# Minibinder substitutions against a bacterial globin domain

The target was a bacterial globin domain-containing protein, possibly represented by just one of its domains.

Target sequence: MDDRQIKLVQDSWAHVTPLGVKFTREFYNLLFEEHPEVEQLFPDSMVLQEKLLFKMINSAVSCLPSEEVFVRMMSRLGDRHRDFGLSSVHYSFFLHCLMASMKDALADEWTGELESAWREVFKGMSLGMLTAGS

Starting binder, 93 residues: DDARDEREDRPAAVVFLIYIPFGDVDIADDDGNREEYEAALREWLRAVRAYLRALRRFERNPSRRNRRRLRRALRRLKRTINELQDLIERLLD

The predicted pose of the binder on its target:
């Protein structure tokens, strides 16, 4: 990612952060509306899940200017479950859900350029996690 | 190899969405707490793998036996994720 793409992602996320856990609550609401069959896989209470997902996204966005820190974070996630192969398969689904939620939150401020920048973030995540287990 | 893989792996993708927040929790640097967290996380991930295997079997052959195995695997997955969540809540206090 170049510096302009990083700035676009960080600026867009800064507009979402005042919502806090309300943003991730809506993310899960959208997920369960589109895919009600998956709700049974989640914990009975979503409160901690909402808090931790928001914290994780915030941390990942904060690390974007440092490629080394970002890659180390992704590598740690990849190492923990590489025997299961779970990490390598599913960034498209996560990206789709996140982008839909971001688009709802940002409304007219959501652009094709911003969408491309977020796709680059998730490409980097996928590559970092895939190469962690080599 | 692109869109086909994504469609077939939706349950695994959902498990990944659960894993990301719980798998990157900043547990205080206490050997006992860290070991307890790692053990609970490992038990949940084992339940996930068992669930995914049972799901694939049921999708290939939706027999009554495979439905029972899938339901059992789902109950184990739900129990272990609730236990992991309860543990994380205690360790973050």

The target site combined hydrophobic helical surfaces, including Leu48, Leu52, Phe84 and Phe93, with loops around Asp44 and His90. The binder met it mainly through its first and third helices. All structures and binding effects here were model predictions, and experiments might show something different. Each variant was made from, and compared with, the best design so far, called the current lead.

## Phenylalanine 16 to methionine, arginine 34 to methionine, isoleucine 81 to valine

These substitutions were predicted to be tolerated, and the starting design remained the lead. Met16 covered the same target residues as phenylalanine (Leu86, Tyr91 and Met129), suggesting that a flexible hydrophobic chain could replace the ring. Val81 still met target Pro43, and position 34 had no steady contact either way.

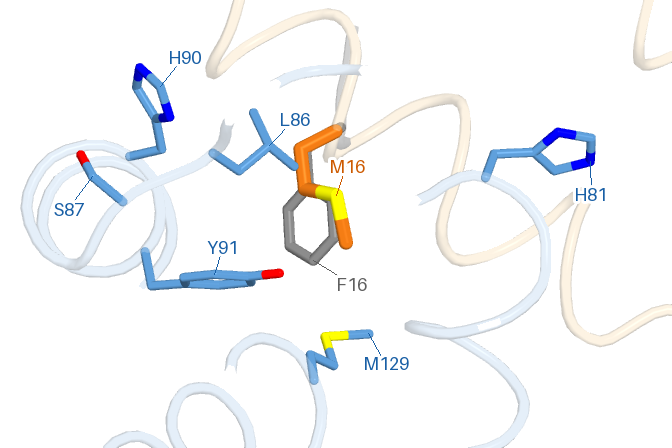
Phenylalanine 16 to methionine near target Leu86, Tyr91 and Met129, with the old side chain gray, the new one orange and target residues blue. The close-ups each come from a single predicted structure, whose polar contacts are dashed; some don't hold up in repeat predictions, and the text doesn't count them.

## Lysine 78 to asparagine

This substitution was predicted to be severely damaging. In the third helix, Lys78 had hydrogen-bonded to the backbone of target Gln40 and Phe42 and formed a salt bridge with Asp44. The variant could not be placed reliably on the target, probably because asparagine lacks both the reach and the charge.

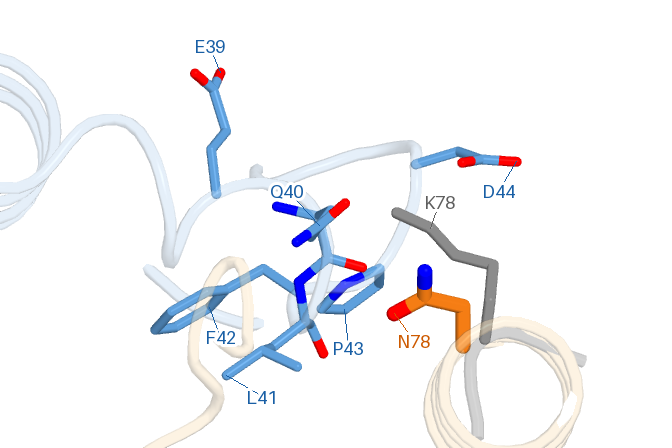
Lysine 78 to asparagine, overlaid on the earlier pose beside target Gln40, Phe42 and Asp44.

## Alanine 12 to glutamate, isoleucine 18 to leucine, isoleucine 20 to glycine

Together, these first-helix substitutions were predicted to be damaging. Leu18 reached beyond target Phe42 to Phe27, Tyr28 and Phe94, but Gly20 only grazed Met56, which isoleucine had rested against, and Glu12 lost alanine's contact with His90. Glycine removes hydrophobic surface and tends to loosen helices, making it a plausible but unproven cause.

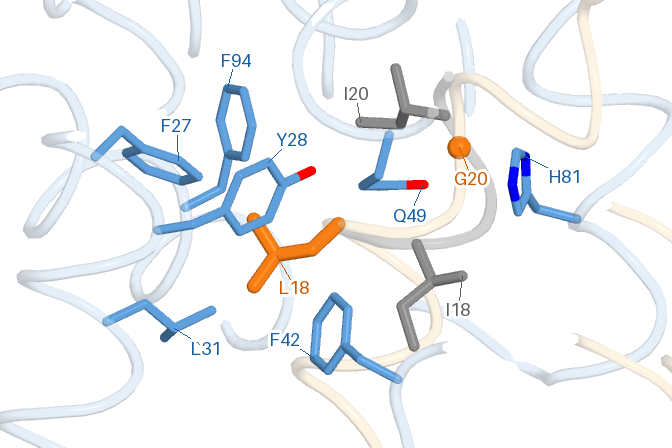
Isoleucine 18 to leucine and isoleucine 20 to glycine, with target Phe27, Tyr28, Phe42 and Phe94.

## Alanine 13 to valine, proline 21 to glutamine, glutamine 85 to asparagine

The combination was predicted to be advantageous and became the current lead. Pro21 had lain against target Leu52 and Leu53, whereas Gln21 hydrogen-bonded to Gln49 and the Leu41 backbone. Removing proline also restores a backbone hydrogen-bond donor, which may have suited the helix. Val13 kept target Phe93 but left His90, and Asn85 preserved glutamine's contacts. No substitution could be credited individually.

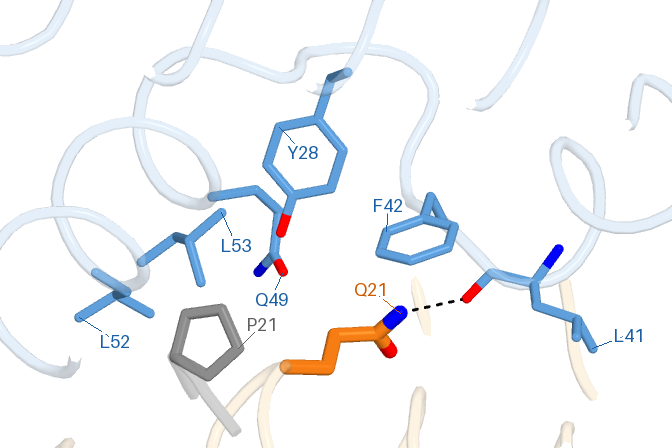
Proline 21 to glutamine among target Leu41, Phe42, Gln49 and Leu52.

## Arginine 7 to tyrosine

Tyrosine here was predicted to be damaging. Both side chains only brushed target Phe93, so local contacts did not explain the result. The binder shifted, and its first helix lost contacts with target Val38, Leu86 and Val89.

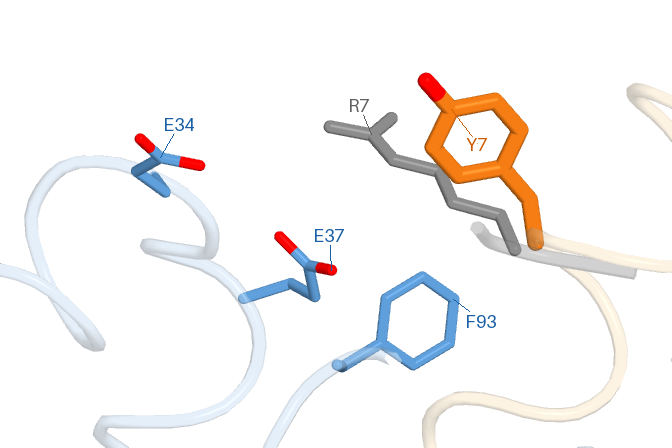
Arginine 7 to tyrosine near target Glu34, Glu37 and Phe93.

## Tyrosine 51 to arginine

This second-helix substitution was predicted to be highly damaging. Tyr51 had leaned on target Leu41, while arginine found no lasting partner. The binder moved, and a new salt bridge from its Asp24 to target Arg80 did not compensate. A charged chain was presumably a poor replacement for a ring beside leucine.

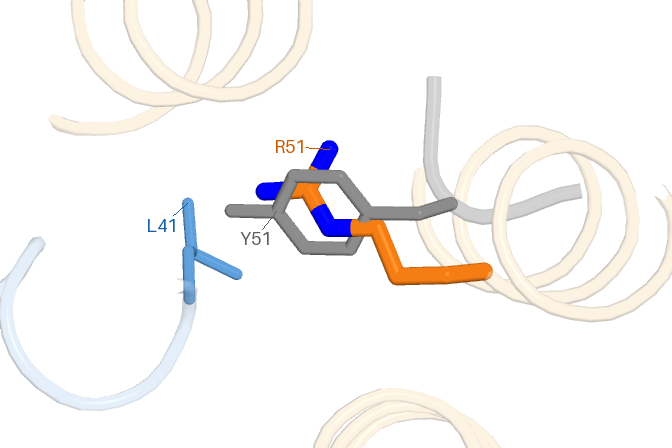
Tyrosine 51 to arginine beside target Leu41.

## Arginine 56 to glutamate

The charge reversal was predicted to be tolerated, leaving the lead unchanged. Arg56, in the second helix, had touched target Leu86 and hydrogen-bonded to the Phe84 backbone. Glutamate did neither, so these contacts apparently contributed little.

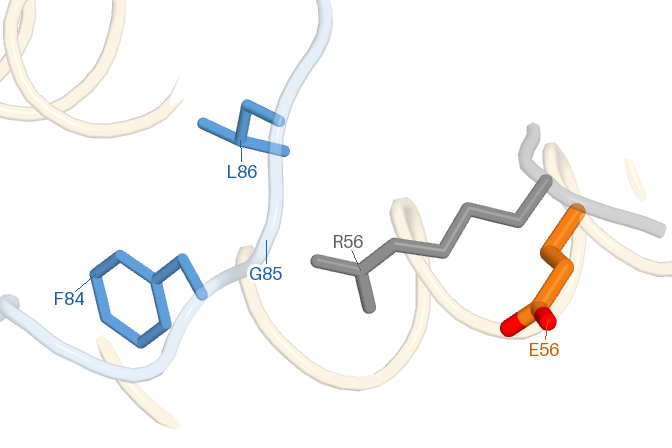
Arginine 56 to glutamate near target Phe84 and Leu86.

## Phenylalanine 22 to tyrosine

Adding this hydroxyl was predicted to be advantageous, and the variant became the current lead. In the previous lead, Phe22 had only skimmed target Leu48, Gln49 and Leu52. Tyr22 settled against them and hydrogen-bonded to Gln49, so a ring with a polar tip seemed to suit this mixed surface. The binder also shifted, bringing its Glu6 against target His90, which may have contributed.

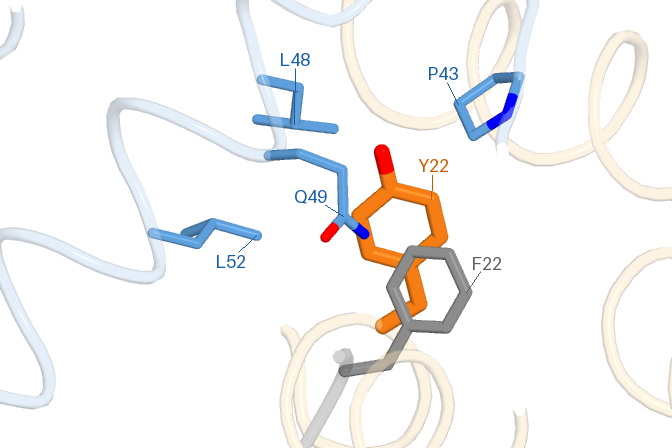
Phenylalanine 22 to tyrosine with target Leu48, Gln49 and Leu52.

## Glutamate 6 to leucine, valine 48 to leucine, leucine 92 to phenylalanine

This set was predicted to be strongly damaging. Leu6 touched target Val89 but gave up glutamate's contact with His90 and hydrogen bond to Ser92, and binder Asp9 lost its bonds to His90. The binder's new Leu48 reached target Phe84, while its Phe92 made no steady contact. The lost polar bonds may have mattered, though the causes could not be separated.

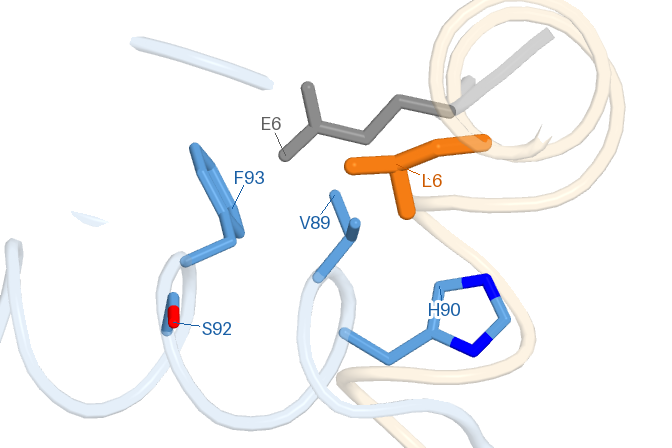
Glutamate 6 to leucine near target Val89, His90 and Ser92.

## Aspartate 9 to arginine

Arginine was predicted to be tolerated, without displacing the lead. It rested against target His90 but lost aspartate's hydrogen bonds to that residue and its contact with Val89. Binder Asp5 formed a new hydrogen bond to His90, perhaps compensating.

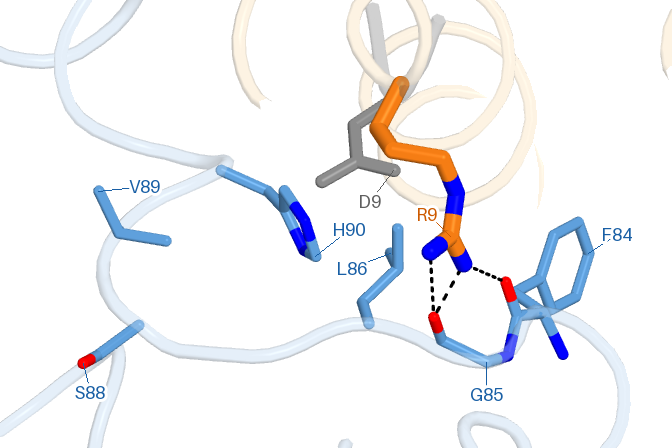
Aspartate 9 to arginine beside target Val89 and His90.

## Proline 11 to aspartate, valine 13 to alanine, asparagine 85 to phenylalanine

As a group, these were predicted to be damaging. Asp11 placed a charge against hydrophobic target Leu41, and Ala13 traded Val89 and Tyr91 for His90 and Phe94. Phe85 extended its contacts from target Pro43 to Ser45 and Leu48. The poorly matched charge or the smaller residue at 13 may have outweighed that added coverage.

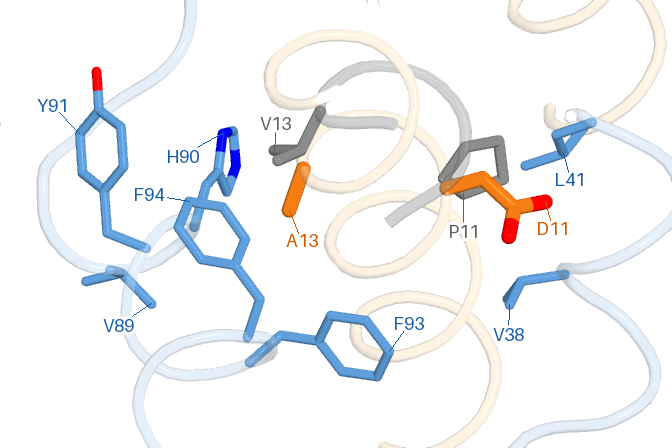
Valine 13 to alanine and proline 11 to aspartate, with target Leu41, Val89, His90 and Phe93.

## Asparagine 82 to serine

Shortening this third-helix side chain was predicted to be severely damaging. Asn82 had hydrogen-bonded to both the backbone and side chain of target Asp44, whereas serine made no persistent contact. Its hydroxyl was probably too short to do the amide's job.

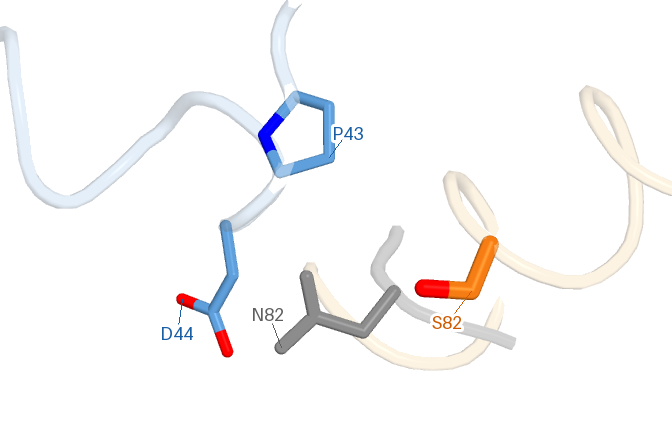
Asparagine 82 to serine beside target Pro43 and Asp44.

## Arginine 10 to valine, phenylalanine 16 to glutamate, glutamine 21 to phenylalanine

These substitutions were predicted to be damaging. Val10 lost arginine's salt bridge to target Glu37 and hydrogen bond to His35. Glu16 bonded to target His81 but abandoned Arg80, Phe84 and Met129, while Phe21 exchanged the Gln49 hydrogen bond for contacts with Leu53 and Met56. Since methionine had been tolerated at 16, a charge in that largely hydrophobic pocket was one possible cause.

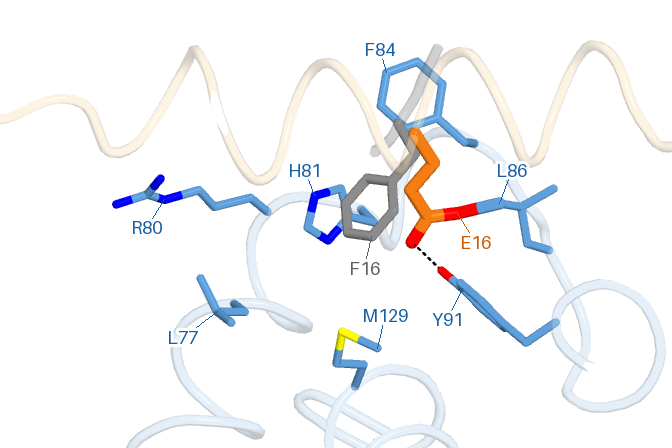
Phenylalanine 16 to glutamate among target His81, Phe84, Leu86 and Met129.

## Alanine 12 to methionine, lysine 78 to methionine, isoleucine 81 to valine

This variant was predicted to be highly damaging. Met78 lay along target Gln40, Leu41 and Phe42, but lacked lysine's salt bridge and backbone hydrogen bond, and the binder shifted. Met12 reached target His90, and Val81 kept Pro43 but lost Phe42. Valine 81 had been tolerated earlier, so the missing lysine was the likeliest cause, suggesting that length without charge was insufficient.

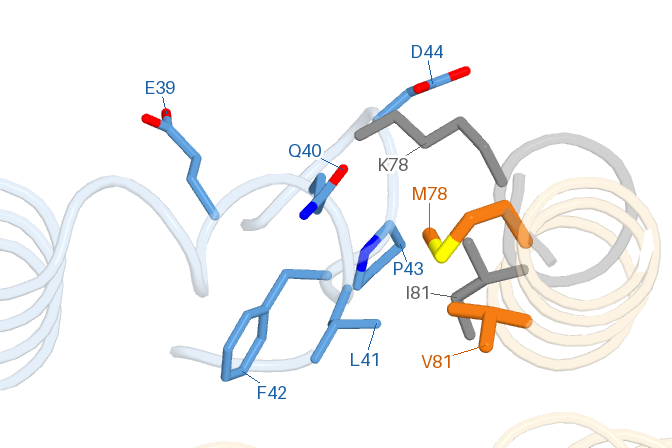
Lysine 78 to methionine and isoleucine 81 to valine near target Phe42, Pro43 and Asp44.

## Isoleucine 20 to glutamine, tyrosine 22 to valine, lysine 78 to phenylalanine

The combination was predicted to be severely damaging, and no dependable binding arrangement emerged. It replaced Ile20, which had met target Met56, Leu77 and Arg80, and removed both the Tyr22 bond to target Gln49 and the Lys78 salt bridge. Losing the lysine alone might have been enough.

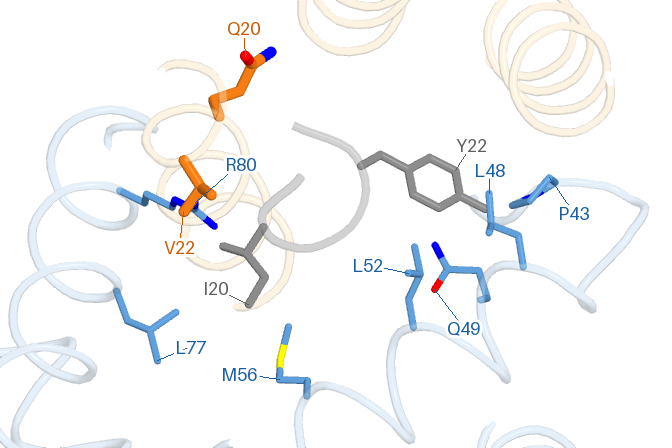
Tyrosine 22 to valine and isoleucine 20 to glutamine, overlaid on the earlier pose with target Gln49, Leu52, Met56 and Leu77.

## Alanine 12 to glutamate

Alone, this substitution was predicted to be tolerated, and it was not carried forward. Glutamate touched target Leu86, which alanine had hardly reached. This hinted that positions 18 or 20 explained the earlier damaging combination, although the lead had since changed.

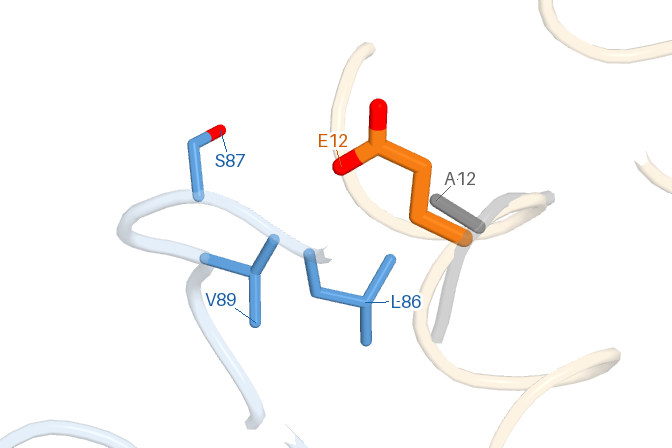
Alanine 12 to glutamate near target Leu86 and Val89.

## The final design

The best design carried alanine 13 to valine, proline 21 to glutamine, phenylalanine 22 to tyrosine and glutamine 85 to asparagine. It was predicted to be far better than the starting binder, with a confidently modelled interface.

Final sequence: DDARDEREDRPAVVVFLIYIQYGDVDIADDDGNREEYEAALREWLRAVRAYLRALRRFERNPSRRNRRRLRRALRRLKRTINELNDLIERLLD

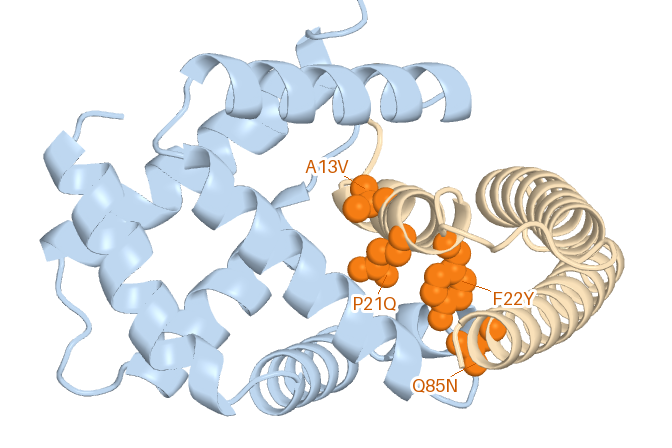
The final complex, with the target pale blue, the binder pale orange and side chains that differ from the start as orange spheres.

## What the target wanted from a binder

The predictions favored precise polar partners for the target's Phe42 to Asp44 loop: a long, positive side chain at binder position 78 and an amide at 82. They also favored an aromatic ring at 51 against target Leu41, and tyrosine at 22 to cover Leu48 and Leu52 while bonding to Gln49.

Less directly, they favored hydrophobic residues at binder positions 13, 16 and 20, glutamine at 21, and glutamate at 6 near target Ser92. Positions 9, 12 and 56 accepted changes of charge. The predictions argued against replacing Lys78 with a neutral residue, shortening Asn82, or putting charges against hydrophobic target surfaces.